User: The target is the hydrogenase maturation protease from Ectothiorhodospira.

Target sequence: MGVLVIGIGSPFGEDTLGWEAVETLPPISGVNTLTLDRPGAGLIEAMKEQHSVILVDAMDAGGPPGAVHALSMDDLVHPDTTVSSHNLGVVGALALGKAMGVLPPTVHIIGIQMGSTPMPDEIRKSALARIHQQIRDWIS

Starting antibody Fv, each chain numbered sequentially: VH: QVQLQQPGAELVKPGASVKLSCKASGYTFTSHFMHWVKQRPGRGLEWIGRIYPLYGVTAYNEKFKSKATLQVDKPSSTAYMQLSSLTSEDSAVYYCARRNVPPTHGLDYWGQGTTLTVSS VL: QAVVTQESALTTSPGETVTLTCRSSTGAITILHYANWVQEKPDHLFTGLIGGNNIRFPGVPARFSGSLIGDKAALTITGGQTEDEAIYFCALYQNNVMVFGGGTKLTVL

This is the structural model for those sequences.
Amino acid sequence: MGVLVIGIGSPFGEDTLGWEAVETLPPISGVNTLTLDRPGAGLIEAMKEQHSVILVDAMDAGGPPGAVHALSMDDLVHPDTTVSSHNLGVVGALALGKAMGVLPPTVHIIGIQMGSTPMPDEIRKSALARIHQQIRDWIS
Amino acid sequence: QVQLQQPGAELVKPGASVKLSCKASGYTFTSHFMHWVKQRPGRGLEWIGRIYPLYGVTAYNEKFKSKATLQVDKPSSTAYMQLSSLTSEDSAVYYCARRNVPPTHGLDYWGQGTTLTVSS
Amino acid sequence: QAVVTQESALTTSPGETVTLTCRSSTGAITILHYANWVQEKPDHLFTGLIGGNNIRFPGVPARFSGSLIGDKAALTITGGQTEDEAIYFCALYQNNVMVFGGGTKLTVL
């Protein structure tokens, strides 16, 4: 059974981190990767017929810039968590997919905490390394 | 305007190494992956590998893992490919090509190529 | 490793529509492959045309369009012109590996 890792981002500012994480991920047997430009409902189409999906996206969870959060669907739909829901595209699309009954059996989310200023290269590199390790941990 | 400048030709002896250059201009060098491609007559195009200049992270075609090493020099906006243990099979035109950002991922701008001749 | 197959040669006439195809030995070409198309003209002049299966690069004439049709990627030239005579390569990029097709020589008579 395969795993699809989806990096979500845009060309603006620091919103490329999800793309960078996926594009720098060393090859893993049984793992496909995909990068999407803020897909909205297109995220549901990309996830259809997949067994396991890992989403990587920039988020505002109230932590220090570069912090990496390993999240589940429950983390996103319960607003009392430390997880911010400010990334409406991902949350809205996931909620719609769940309501339609078309989400994969397994959905993992990795959030990368954004800051108001460009992240220093060393912090960014460390965040990418932690994201890669989390992906490997979930796959093994 | 985006430009990728490559030397036109290199002549080297068998068994030697060579370092091919690709100087980028007209865009932020660290924002795009750089790919390297080999072309021999009748053989079409062979993908060698790519490098992400910001971090120096590479991926290679398995055929070229022991042949090619990709590097960048960020201050000069220059990508490099070193080819080792040269043989006549390495005589070819070598291109650098920039990959556009997601969602396109295509090779949008190409260098004019360096013709490498490995003379026995 | 995947083998990417293209027509070796196609002939068209000015004003006609022609479609070049690209097929993978590993199965259907999907959004995971980011099919891209590159034009080679004489003296090794390479120009990117299409990426992301269907997205034209800036400056590429509107007569060029990319699509996924069935299991294949396709490049359609609507109303071909004499300057479109060239070799066209498709490439698939998946999981940090890019594979080129063998190229299609398009002749415009």

Advisor: All structures and binding effects here are computed, and only experiments could confirm them.

User: What happens with heavy F33E and R99N?

Advisor: The pair is predicted to be harmful. Heavy F33 originally rests against target E23, and heavy R99 forms a salt bridge with it. Placing an acid beside E23 while removing a positive charge may cause repulsion, but the mutant has no reliable pose to check.

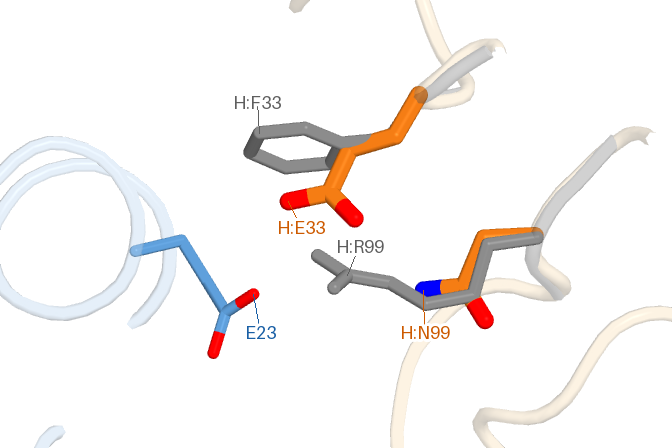
Heavy F33E and R99N are overlaid on the earlier pose near target E23, with old side chains gray, new ones orange and target residues blue. Here and below, any dashes link polar atoms that lie close in one sampled model; the discussion ignores those that don't recur across predictions.

User: And heavy Y52R with light N96V?

Advisor: This mutant scores below the incumbent, still the starting design. There, heavy Y52 lies against target E20 and T24, and light N96 hydrogen-bonds to the target's L25 backbone. Valine's side chain cannot make that bond, but the new pose is uncertain and neither change is isolated.

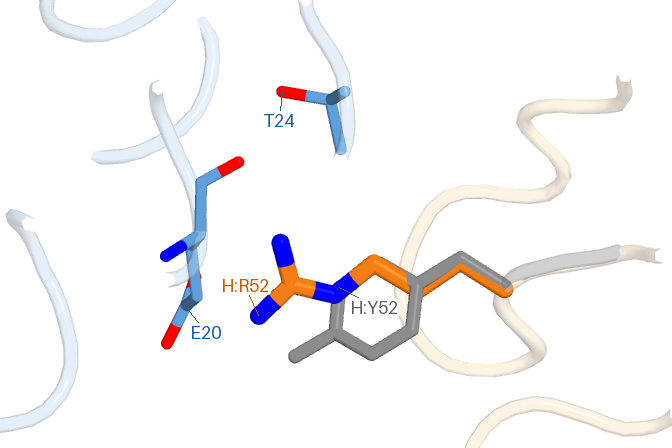
Heavy Y52R is overlaid on the earlier pose beside target E20 and T24.

User: What about heavy R99S and H105Y?

Advisor: The predicted effect is negative. The changes replace the arginine paired with target E23 and the histidine hydrogen-bonded to target T35. Without a dependable structure, the cause stays open.

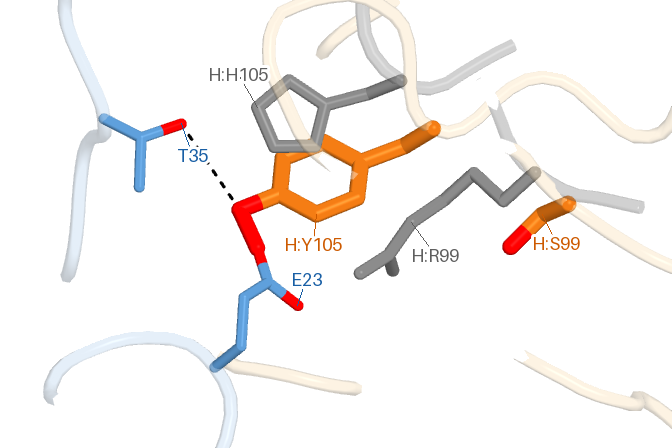
Heavy R99S and H105Y appear with target E23 and T35.

User: Light N95E alone?

Advisor: It is computed to be unfavorable. Light N95 hydrogen-bonds to target N32 and the T33 backbone. Glutamate's contacts are unresolved, but it is charged and lacks the amide's hydrogen-bond donor, which may suit this target strand poorly.

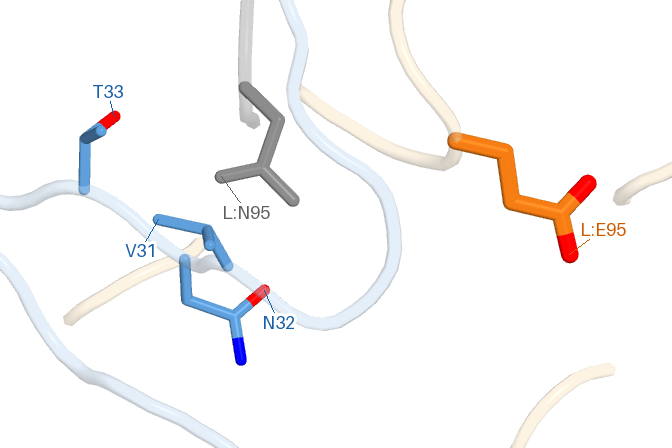
Light N95E is overlaid on the earlier pose beside target V31, N32 and T33.

User: Light I31V with N95Q?

Advisor: Together they are predicted to diminish binding. Valine shortens a side chain touching target L34, while glutamine lengthens the amide that reaches target N32 and T33. Altered reach might matter, though the mutant cannot be placed with confidence.

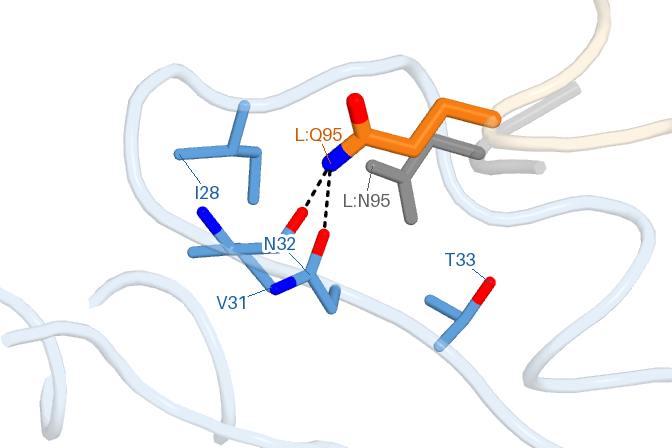
Light N95Q is shown with target I28, V31, N32 and T33.

User: How does light N96Q fare?

Advisor: It is predicted to boost binding greatly, and this mutant becomes the incumbent. Glutamine keeps the bond to the target's L25 backbone and adds one to the E23 backbone, plausibly through its extra length. Elsewhere, heavy Y55 gains a hydrogen bond to target R124, light Y93 gains one to target E23, and heavy K74 pairs with target D121, while heavy Y52 leaves target T24.

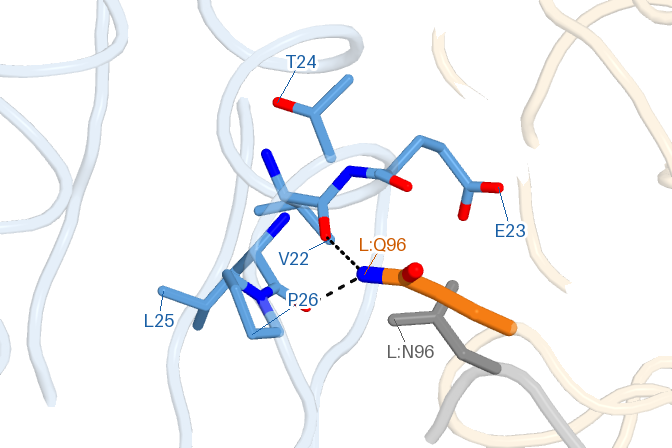
Light N96Q appears beside target V22 through P26.

User: And light Y93L?

Advisor: That change is predicted to be harmful. Light Y93 touches and hydrogen-bonds to target E23, whereas leucine, shorter and without a hydroxyl, makes no lasting contact. Heavy Y55 also loses its bond to target R124.

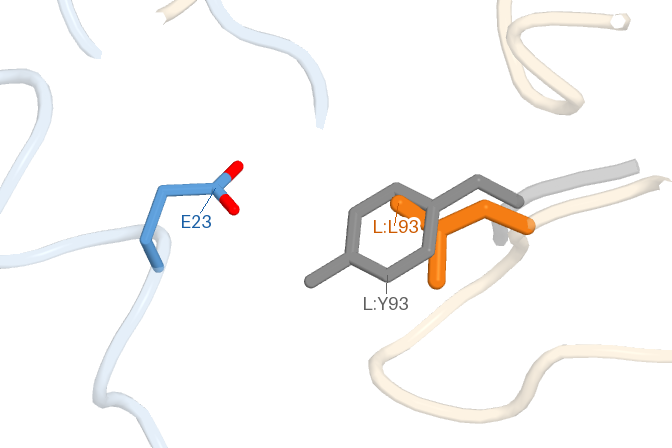
Light Y93L is shown with target E23.

User: What do heavy L54R and P102M do?

Advisor: They are computed to be favorable, and both are kept. Heavy L54 only grazes target E20, D121 and R124. Arginine forms salt bridges with both acids and leans on R124 despite their like charge. Heavy M102 retains proline's contact with target W19, while heavy P103 takes over packing against target T35.

The new bridges may outweigh three lost links: heavy K74 to target D121, light Y34 to the target's T35 side chain, and light Q96 to the target's E23 backbone. Neither change can be credited alone.

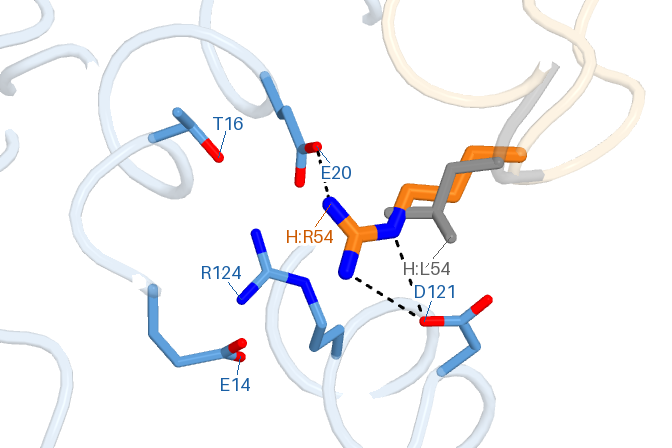
Heavy L54R appears among target residues including E20, D121 and R124.

User: Heavy F33Y with light I31V?

Advisor: The pair is predicted to be harmless but no improvement, so the incumbent stays. Either ring at heavy 33 rests against target E23. Light I31 only brushes target L34, so valine gives up little, and heavy M102 picks up target P11.

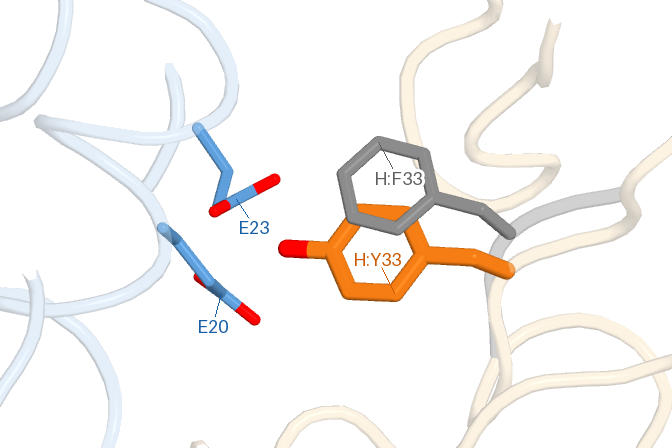
Heavy F33Y is shown with target E20 and E23.

User: Heavy R99H with light N95Q?

Advisor: This mutant scores about level with the incumbent and is not kept. Histidine loses the salt bridge to target E23, and glutamine trades bonds to target N32 and T33 for one to the V31 backbone. Possibly in compensation, heavy M102 settles against target E20 and E23, and light Y34 regains its bond to target T35.

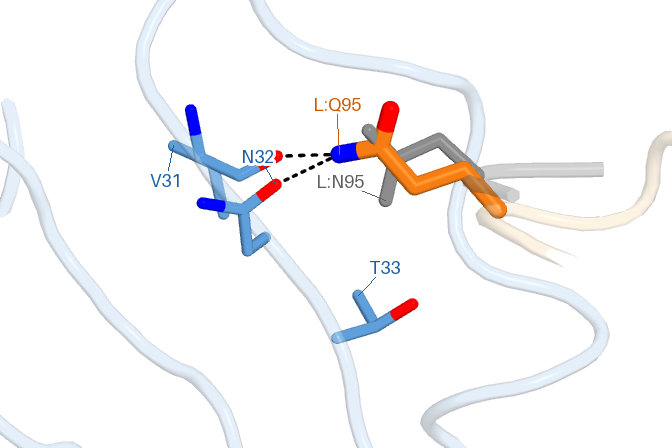
Light N95Q appears beside target V31, N32 and T33.

User: What about heavy R99Q with light Q96N?

Advisor: The predicted effect is positive, making this the incumbent. Heavy Q99 gives up the bridge to target E23 and has no stable target contact, while heavy M102 gains packing against target E20 and E23, perhaps using room the arginine vacates. Light N96, the original residue, holds the target's L25 backbone and touches P27 instead of E23. Light Y93 loses its bond to target E23. Since glutamine at light 96 is strongly favored in the starting design, the reversal itself need not be what helps.

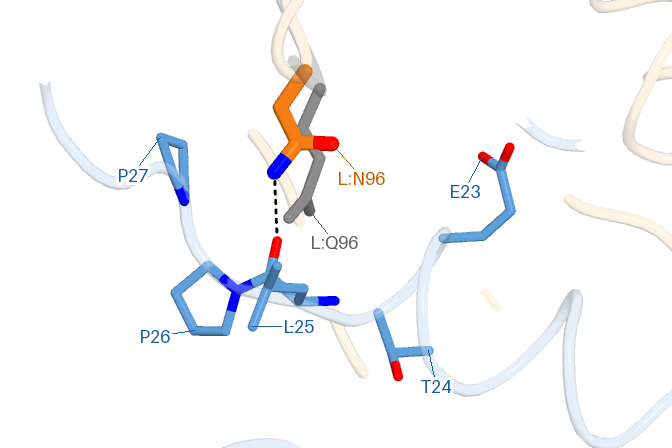
Light Q96N is shown along target E23 through P27.

User: Heavy Y55V and P103I?

Advisor: They score below the incumbent. Heavy Y55 hydrogen-bonds to target E20 and R124 and lies against both, plus K125 and L128. Valine keeps only the packing with R124 and K125, and heavy R54 loses its bridge to target E20. Isoleucine preserves proline's contacts with target W19 and T35, so losing tyrosine is the likelier cause.

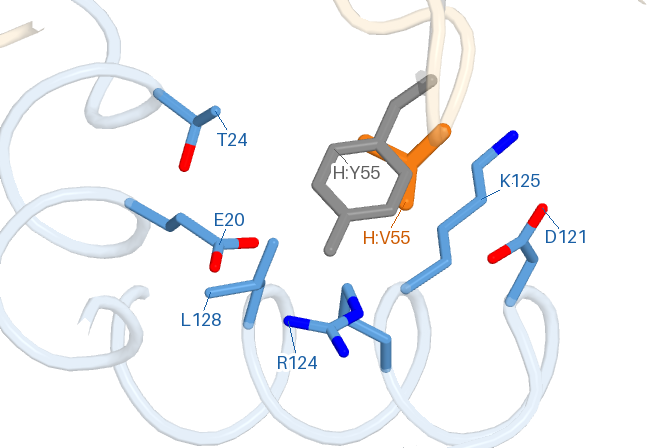
Heavy Y55V appears with target residues including E20, R124, K125 and L128.

User: Heavy P103S by itself?

Advisor: It is computed to be neutral, and proline stays. Serine touches the same target residues, W19 and T35, suggesting that the proline ring is dispensable.

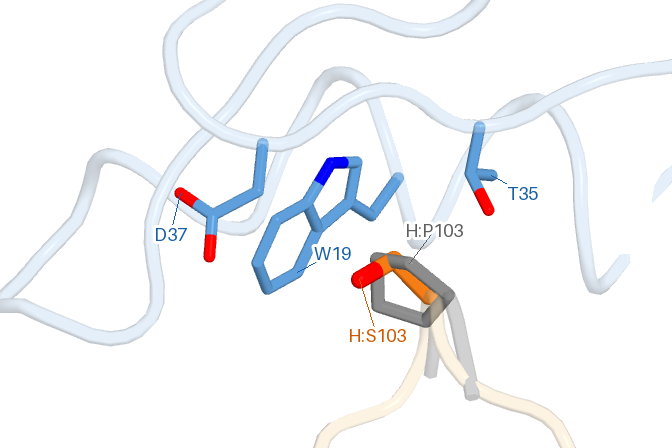
Heavy P103S is shown with target W19, T35 and D37.

User: And heavy Y55Q with M102R?

Advisor: These are predicted to diminish binding sharply. Glutamine retains only target K125 from tyrosine's broad footprint. Arginine abandons methionine's contacts with target W19, E20 and E23 to touch P11 and form a salt bridge with D37. That bridge apparently cannot replace so much packing against the helices.

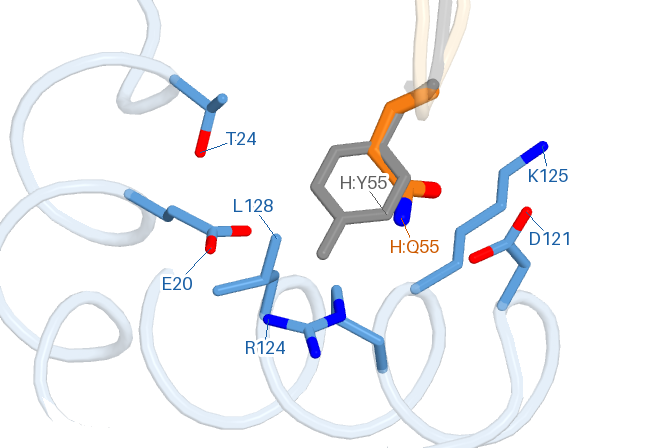
Heavy Y55Q appears with target residues including E20, R124, K125 and L128.

User: How about heavy H105N?

Advisor: It is computed to be unfavorable. In the incumbent, heavy H105 both hydrogen-bonds to target E23 and presses against it. Asparagine keeps only the bond, which suggests that the ring's packing matters.

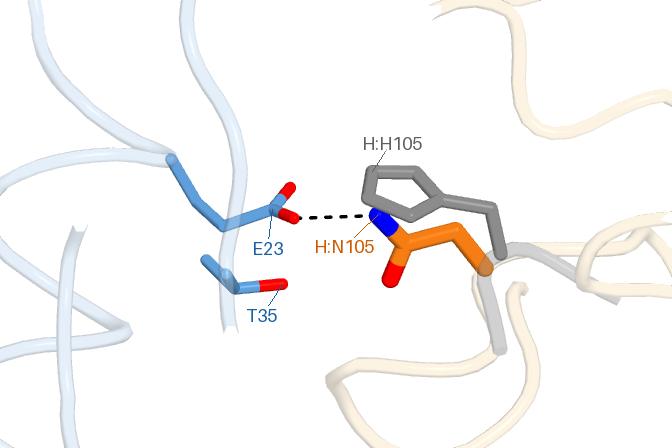
Heavy H105N is shown with target E23 and T35.

User: Light Y34A with N95G?

Advisor: The predicted effect is strongly negative. Light Y34 lies against target L34 and bonds to the T35 backbone, while light N95 bonds to target N32. Alanine and glycine remove those groups, probably loosening the hold on this strand, although no trustworthy pose emerges.

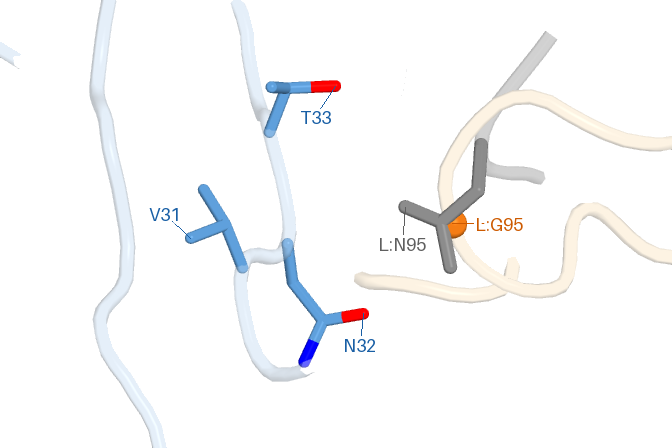
Light N95G appears beside target V31, N32 and T33.

User: Which design is best overall?

Advisor: The one carrying heavy L54R, R99Q and P102M, with the light chain back at its starting sequence. It scores far above the start, and its predicted interface is confident.

Final sequence: VH: QVQLQQPGAELVKPGASVKLSCKASGYTFTSHFMHWVKQRPGRGLEWIGRIYPRYGVTAYNEKFKSKATLQVDKPSSTAYMQLSSLTSEDSAVYYCARQNVMPTHGLDYWGQGTTLTVSS VL: QAVVTQESALTTSPGETVTLTCRSSTGAITILHYANWVQEKPDHLFTGLIGGNNIRFPGVPARFSGSLIGDKAALTITGGQTEDEAIYFCALYQNNVMVFGGGTKLTVL

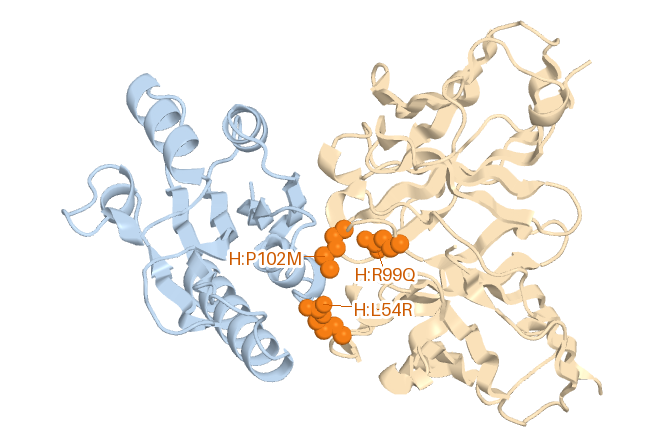
The final complex shows the target in pale blue and the binder in pale orange, with side chains that differ from the start as orange spheres.

User: What does this target want from a binder?

Advisor: Against the target's helices, the predictions favor tyrosine at heavy 55, spanning target E20, R124, K125 and L128, and histidine at heavy 105 against target E23. They also favor, as a pair, arginine at heavy 54 near target E20 and D121 and methionine at heavy 102 over target W19. Along the target's N32 to T35 strand, they favor aromatic light Y34 and the short amide of light N95. Light 96 suits an amide that reaches the target's L25 backbone.

Heavy 33 appears to accept either phenylalanine or tyrosine, heavy 103 tolerates serine, and heavy 99 needs no salt bridge in the later designs. The predictions argue against glutamate at light 95, leucine at light 93 and asparagine at heavy 105, and, from paired changes only, against removing the rings at heavy 33, 52 and 55 or light 34.